# Side-chain substitutions in a nanobody directed at a Cohnella WYL domain protein

The target is a WYL domain-containing protein from Cohnella, and the sequence used here may represent a single domain of it. The site of interest consists mostly of β-strand surface, bordered by loops and a short helical stretch. The binder is a nanobody (VHH) of 125 residues, numbered sequentially along its chain and not by an antibody convention. All structures and all effects on binding are computed, not measured.

Target sequence: MNKIPGLDFENFIGRKVDLIYVDTRGKFSQRRVDLYAIRNGKARVFDFNKRGFRTLAIERILAIQAVKPVAVG

Starting design: QVQLVETGGGLVQTGGSLRLSCKASGRTSSIAVMGWFRQAPGKERDFVAKILFNLDSTTYADSVKGRFTISRDNASNMVYLLMNNLKPEDTAVYYCAAARFLPGGNSRGGENEYWGQGTQVTVSS

Predicted complex (target, then binder):
């Protein structure tokens, strides 16, 4: 069982998030996704730009945050 | 925008220790994460460790857990990598990296990443 200390992915399950991902070539990208599940070091997401489900390696997710609502008065 | 400068590399014997430093300058208020990657000759650049700025949450590659410690000075944009019990397989150029979230929620790739020039770490057997 591989755990990633310091990233609480369970807090983001069921939420729309922005994440920073590093590919195998070392290139970063920011992705907006819905996070559905985490198992065996993988995250199951829906990628809004590619309009499809993807599986991301948790070790390659460099940062994650919930999509912030626009501030309203 | 963001400039990263690594220091602290060098030659060390197996079992030895080194401390790498990375200084971030420029537009640093938007940085979400800083970390370390390494690249041995002929190999891909591999993740080593990272620290999230908003939570001081740390993550390590399995190959360095228990030997390496990443830390950050909260008052500055300095990040450190303390490397203990070094092994010949740790020999690589170590790169500091930083990333930020862009306001639009997506990037075209490469727009949210910053890299240092790298510092050589050589572990002799």
């Amino acid at each position: 069982m591989n755990k990633i200390p310091g990233l609480d992915f369970e807090n983001f399950i069921g939420r729309k998030v922005d994440l920073i991902y590093v590919d195998t070539r070392g290139k970063f990208s920011q992705r907006r996704v819905d996070l559905y599940a985490i198992r065996n070091g993988k995250a199951r997401v829906f990628d809004f730009n590619k309009r499809g489900f993807r599986t991301l390696a948790i070790e390659r997710i460099l940062a994650i945050q919930a999509v912030k609502p626009v501030a309203v008065g | 925008q963001v400039q990263l400068v690594e220091t602290g590399g060098g030659l060390v014997q197996t079992g030895g220790s080194l401390r790498l430093s990375c200084k971030a300058s420029g537009r640093t208020s938007s940085i979400a994460v800083m970390g370390w990657f390494r690249q041995a000759p002929g190999k891909e650049r591999d993740f080593v460790a990272k620290i999230l700025f908003n939570l001081d949450s740390t993550t390590y590659a399995d190959s360095v857990k228990g030997r390496f410690t990443i830390s950050r000075d909260n008052a500055s944009n300095m990040v450190y990598l303390l490397m203990n019990n070094l092994k010949p397989e740790d020999t690589a150029v170590y790169y500091c990296a930083a990333a930020r979230f862009l306001p639009g929620g997506n990037s075209r790739g490469g727009e949210n990443e910053y890299w240092g020039q790298g510092t050589q770490v050589t572990v002799s057997s």

The starting design has no reliably predicted position on the target. Each mutant is built on the best design so far and compared with it.

## The CDR3 loop

The first mutant carries G110E in CDR3, and its predicted binding deteriorates relative to the starting design. Glutamate adds a negative charge and restricts a flexible point in the backbone. Neither version docks in a dependable way, however, so the loss cannot be traced to a contact.

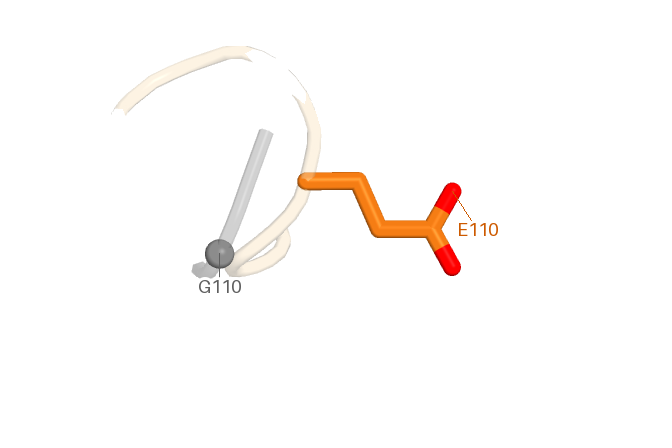
The binder substitution G110E, with the old binder laid onto the new pose and no target residue near enough to draw; close-ups show old side chains in gray, new ones in orange and target residues in blue. The close-ups each come from a single predicted structure, whose polar contacts are dashed; the text follows the consensus of the predictions, so the two can differ.

Put simply, S57G + R100W + S107F leaves the binder predicted to hold the target about as well as before. The set removes a small CDR2 side chain and introduces two aromatic rings into CDR3. Such rings can bury considerable surface, but the binding mode remains undefined and the set is not retained.

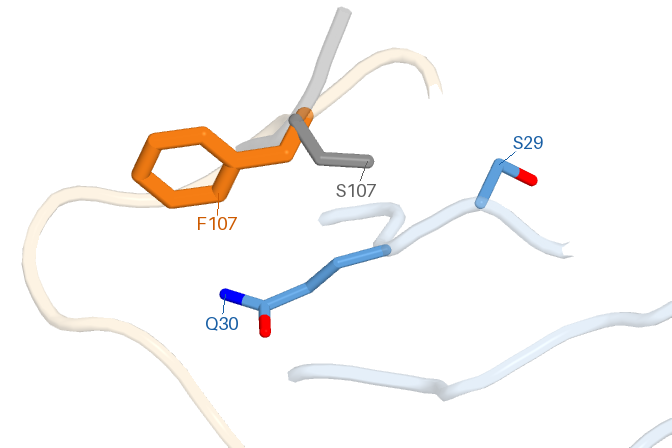
The binder substitution S107F, with target residues S29 and Q30.

The A99V + L102N + G109W mutant is predicted to bind more weakly. Within CDR3, it enlarges an alanine, makes a leucine polar and replaces a glycine with the bulkiest side chain available. The complex is again too uncertain to show which substitution is responsible.

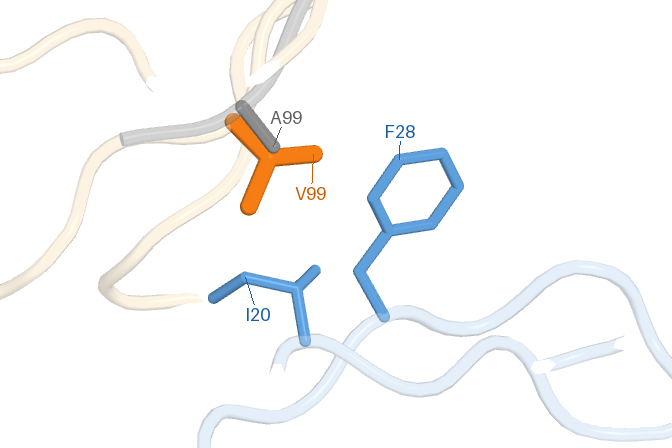
The binder substitution A99V, with target residues I20 and F28.

Applied to the starting design, R100E + G105D yields a looser binder in the prediction. Both substitutions make CDR3 more negative, as G110E does. Added acidity may suit this loop poorly, although there is no trustworthy pose against which to check that idea.

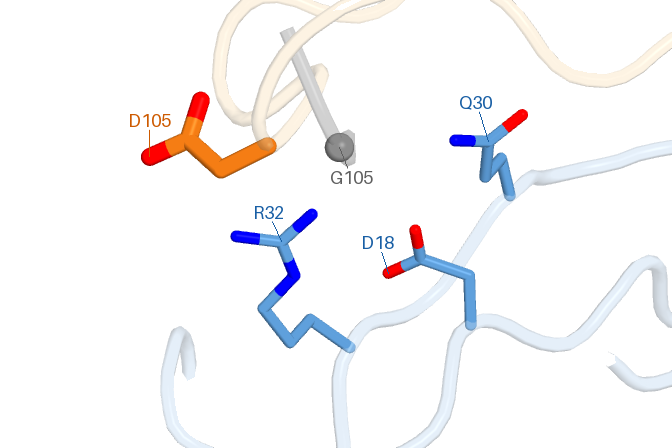
The binder substitution G105D, with target residues D18, Q30 and R32.

## CDR2 and the surface around target I64

With L52Q in CDR2, predicted affinity rises sharply. The leucine version has no settled pose, whereas in the mutant binder Q52 rests against target A63 and hydrogen-bonds to the backbone of target I64. Glutamine is similar to leucine in size but ends in an amide, which can satisfy exposed backbone groups on a strand. A polar side chain therefore appears to suit this position better than a purely hydrophobic one. This mutant becomes the best design so far.

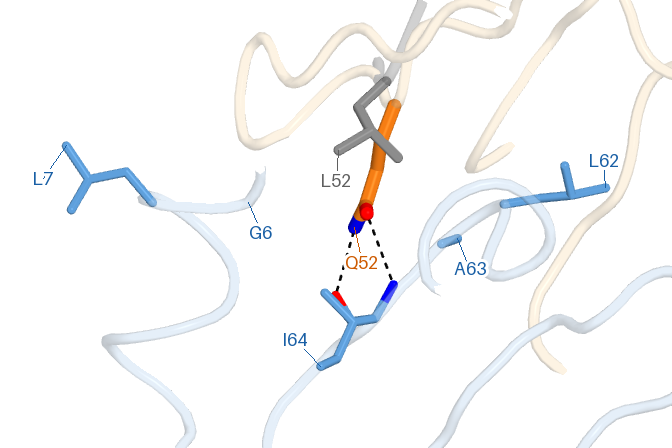
The binder substitution L52Q, with target residues G6, L7, L62, A63 and I64.

For S57R + G105H + E113S, predicted binding deteriorates. In CDR2, S57 hydrogen-bonds to target D8, while the longer arginine lies against target F9 instead. In CDR3, the backbone of G105 bonds to target Q30, which histidine only grazes. Serine at position 113 keeps the contact with target F28 but lacks the glutamate's hydrogen bond to its backbone.

Binder N106 and S107 also lose their bonds to the backbone of target R32 and Q30. This depleted polar network plausibly explains the decline, although the substitutions cannot be separated.

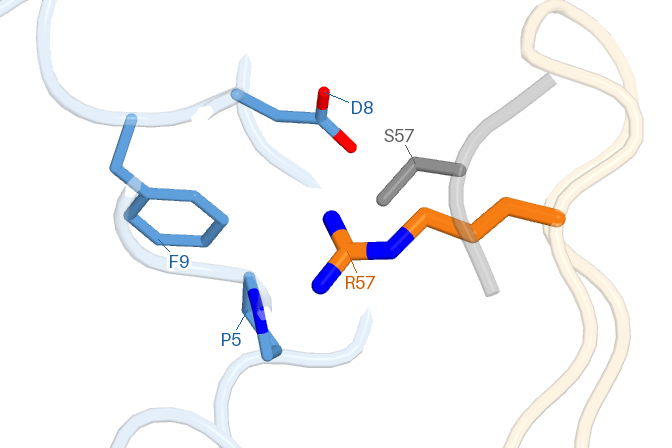
The binder substitution S57R, with target residues P5, D8 and F9.

## Positions facing target I20, F28 and Q30

A99N + N106R is predicted to make the binder hold the target far less tightly. In the best design so far, A99 sits against target I20 and F28, while N106 contacts target R31 and N49 and bonds to the backbone of R32. The mutant no longer docks convincingly. Asparagine brings a polar group to a hydrophobic patch, and arginine brings positive charge close to two target arginines. Either mismatch could account for the result.

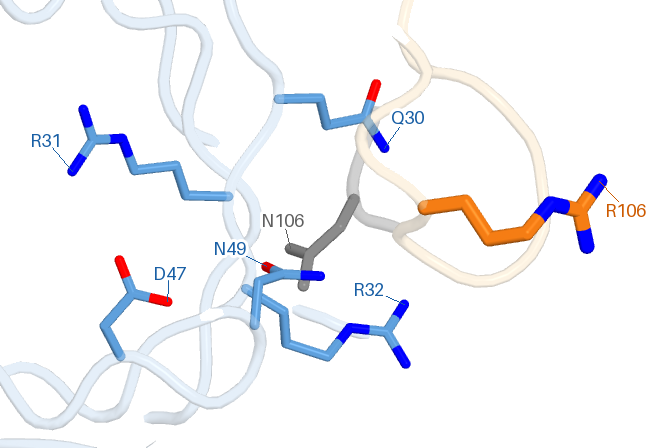
The binder substitution N106R, with target residues Q30, R31, R32, D47 and N49.

All told, the S107T + G109W mutant is predicted to bind much as the best design so far does. Threonine preserves the serine's hydrogen bonds to the backbone of target Q30 and adds some packing against that residue. G109 only skims target F28 and S29, whereas tryptophan spreads over D23, K27, F28 and S29. The larger contact surface brings no evident gain, and the pair is not kept.

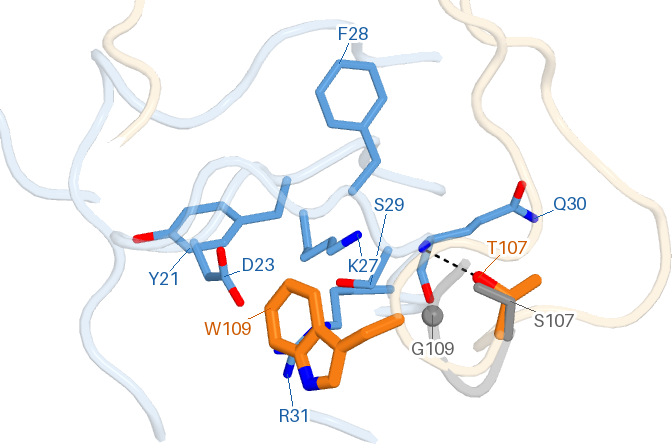
The binder substitutions G109W + S107T, with target residues including D23, K27, F28, S29 and Q30.

Introducing S57L + F101K yields a much looser binder in the prediction. No dependable pose remains. Leucine cannot reproduce the hydrogen bond from S57 to target D8, but the change in CDR3 is probably the more serious one. F101 lies across target D18, L19, I20, Q30, A63, I64 and Q65, and a flexible, charged lysine is a poor replacement for a flat ring on this partly hydrophobic surface. The pair does not isolate that effect.

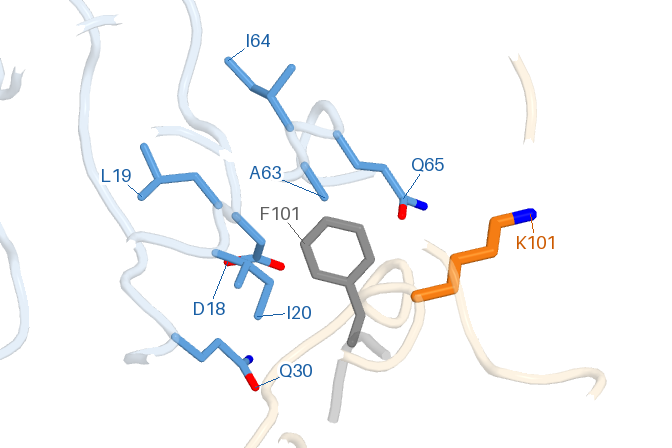
The binder substitution F101K, with target residues D18, L19, I20, Q30, A63, I64 and Q65.

With N106P alone, predicted affinity holds about steady. The asparagine's contact with target R31 and its bond to the R32 backbone disappear, while proline rests against R32 and N49. That hydrogen bond thus seems dispensable, and the loop evidently tolerates a rigid residue here. The best design so far is unchanged.

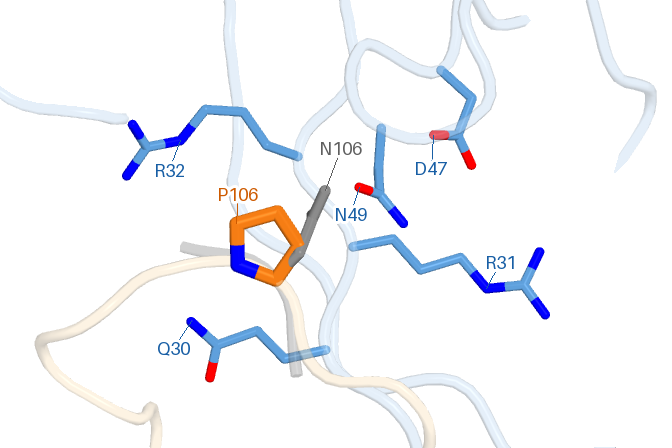
The binder substitution N106P, with target residues Q30, R31, R32, D47 and N49.

For N106L + E113G, predicted binding improves. Both positions nevertheless lose direct contact. L106 only brushes target Q30 and N49, and G113 gives up the glutamate's hydrogen bond and most of its packing at target F28.

The gains lie elsewhere. Binder N112 now bonds to the backbone of target Q30, and in the framework E44 meets target T24 while the R45 backbone bonds to target R60. Contacts from binder F37 to target F28, F47 to L62 and L55 to F12 are lost. The nanobody appears to settle differently, perhaps because glycine gives CDR3 more freedom, but neither substitution is tested alone. Both are carried forward.

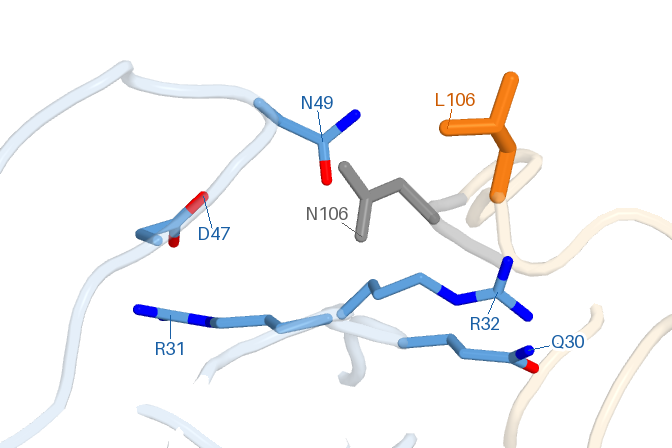
The binder substitution N106L, with target residues Q30, R31, R32, D47 and N49.

On this new background, L106P leaves the binder predicted to hold the target essentially as before. Leucine's glancing contacts with target Q30 and N49 give way to firmer packing of proline on N49. Position 106 again looks tolerant, at least of uncharged residues, and leucine stays in the best design so far.

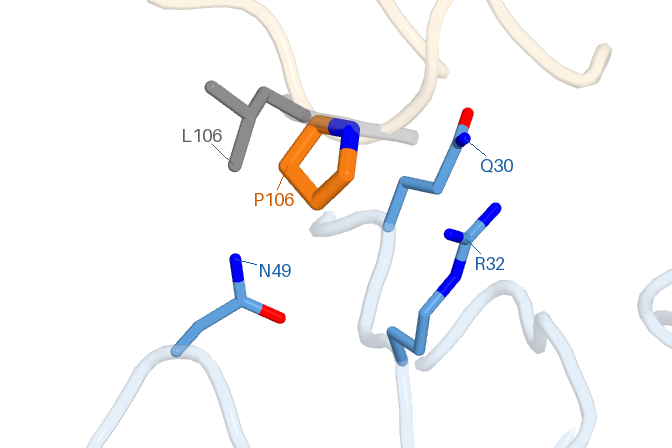
The binder substitution L106P, with target residues Q30, R32 and N49.

## The three CDRs and the framework face

The S57N + A99G + G113R mutant is predicted to bind far more weakly. Serine at position 57 has no persistent target contact on this background, and asparagine reaches target G6 only marginally. Removing the methyl group of A99 loosens the contact with target I20, while R113 leans on target F28.

In the framework, binder E44 loses target T24, R45 loses its bond to target R60, and F47 shifts from target E59 to L62. The set thus undoes much of the arrangement gained with N106L + E113G, which may explain the size of the drop.

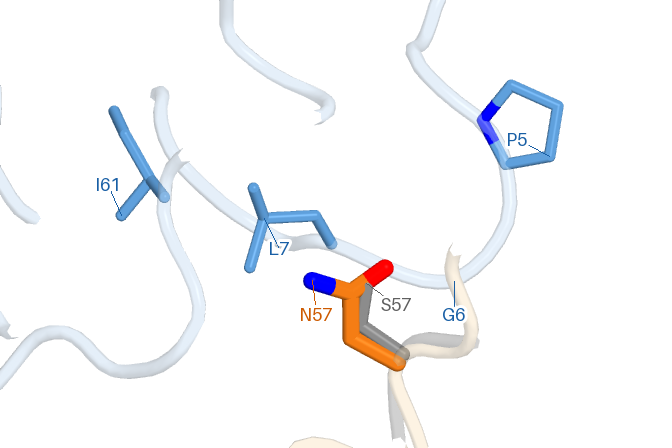
The binder substitution S57N, with the old binder laid onto the new pose, and target residues P5, G6, L7 and I61.

F101M + G113L, applied to the best design so far, yields a much weaker predicted binder. Its position on the target becomes uncertain. Methionine is hydrophobic but lacks the rigid ring that F101 lays between target I20 and A63, and leucine adds bulk where glycine scarcely reaches target F28. Both mutants that replace F101 lose their pose, which suggests a need for the ring, although each carries a second substitution.

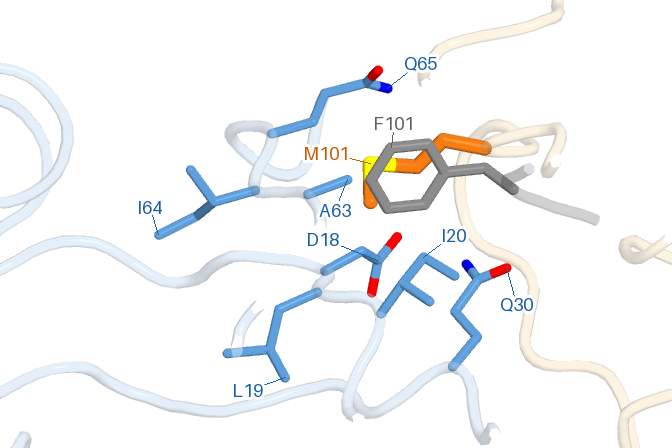
The binder substitution F101M, with target residues D18, L19, I20, Q30, A63, I64 and Q65.

With V33N + G105S + G113A, predicted affinity falls steeply. In CDR1, asparagine keeps the valine's contacts with target L62 and A63 and adds a bond to the L62 backbone. Binder K50 also gains a bond to the backbone of target I58, and A99 reaches target L62. In CDR3, alanine at position 113 sits more firmly against target F28, but S105 loses the glycine's light contacts with target D18, Q30 and R32, and N112 loses its bond to the Q30 backbone.

These mixed changes do not readily explain so large a decline. Replacing two glycines may disturb the shape of CDR3, or the asparagine may be poorly suited to its hydrophobic surroundings.

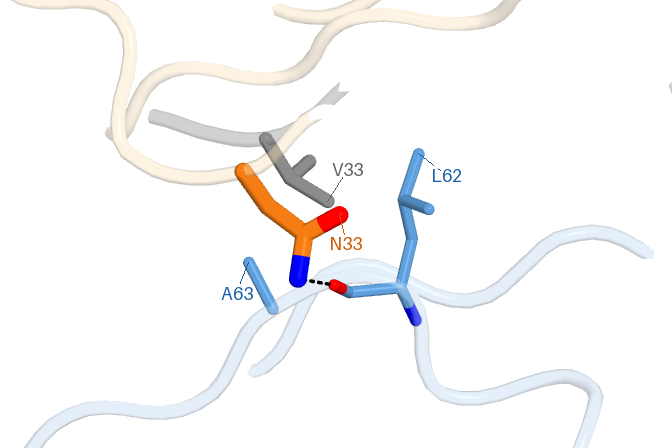
The binder substitution V33N, with target residues L62 and A63.

For G109S, predicted binding persists largely unchanged. Glycine makes no lasting target contact here, and serine just reaches target K27, while binder L55 regains its contact with target F12. Together with the neutral result for S107T + G109W, this suggests that position 109 is peripheral. The substitution is not retained.

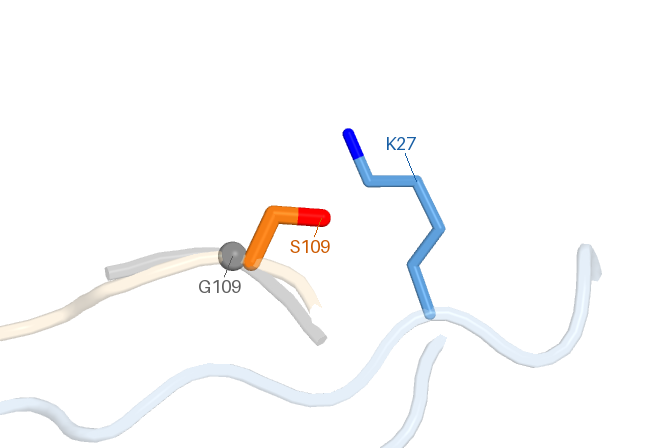
The binder substitution G109S, with target residue K27.

Q52D + L55P + L106P is predicted to make the binder hold the target more tightly. The shorter aspartate gives up the glutamine's contact with target A63 and its bond to the I64 backbone, and lies against target L7 instead. P55 loses the leucine's faint contact with target I64, while P106 sits more closely against target Q30. Binder S57 gains contact with target G6, and V33 loses target A63.

CDR2 therefore appears to shift toward the target's N-terminal loop, possibly stiffened by the proline, and the bond to I64 proves unnecessary in this setting. Because L106P alone is neutral, the gain probably involves the CDR2 pair, whose separate contributions are unknown. All three substitutions are kept.

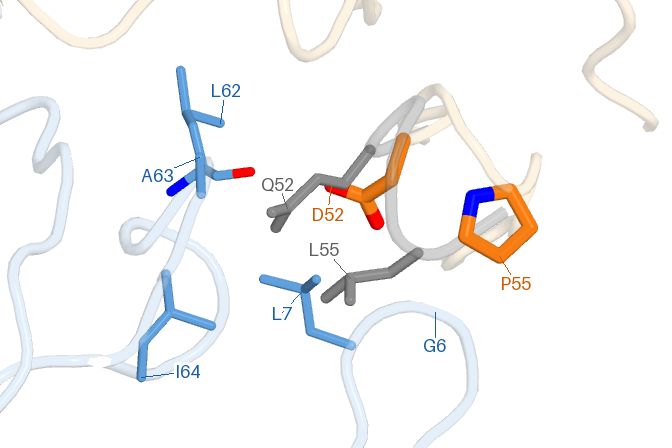
The binder substitutions Q52D + L55P, with target residues G6, L7, L62, A63 and I64.

## The assembled interface

This last mutant is the best design overall and differs from the start by L52D + L55P + N106P + E113G. Its predicted binding is far better than that of the starting design, although the modelled interface is only moderately certain.

Final design: QVQLVETGGGLVQTGGSLRLSCKASGRTSSIAVMGWFRQAPGKERDFVAKIDFNPDSTTYADSVKGRFTISRDNASNMVYLLMNNLKPEDTAVYYCAAARFLPGGPSRGGENGYWGQGTQVTVSS

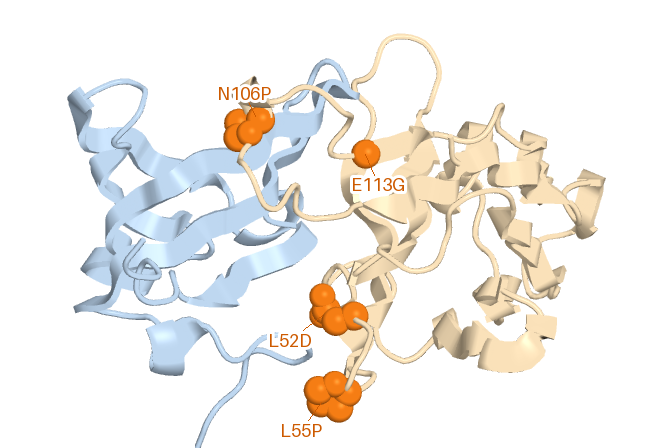
The whole final complex, with the target in pale blue, the binder in pale orange and the side chains that differ from the start as orange spheres.

The predictions favor a binder that covers the target's strands with hydrophobic side chains and hydrogen-bonds to the exposed backbone around them. At the center, they favor an aromatic ring at binder position 101, spanning target I20 and A63 to Q65, and a small alanine at position 99 against I20. Binder V33, F37 and W115 extend this cover over target L62, V22 and F28. Polar anchors come from binder L102 and N112 at target Q30, K50 at the L62 backbone, S57 and T59 at the backbone of G6 and P5, and a salt bridge from D46 to target R60. Several of these residues are never varied, so their role rests on the model alone.

Among the varied positions, the predictions favor a polar residue over leucine at 52, with aspartate best in the company of P55. They also favor a small residue at 57 and glycine at 105 and 113, while positions 106 and 109 are more permissive. They disfavor replacing F101 or A99, adding acidic residues to the starting CDR3, and restoring a side chain at 113, though most of this evidence comes from combined substitutions. Extra contacts at the edge of the site do not by themselves improve predicted binding.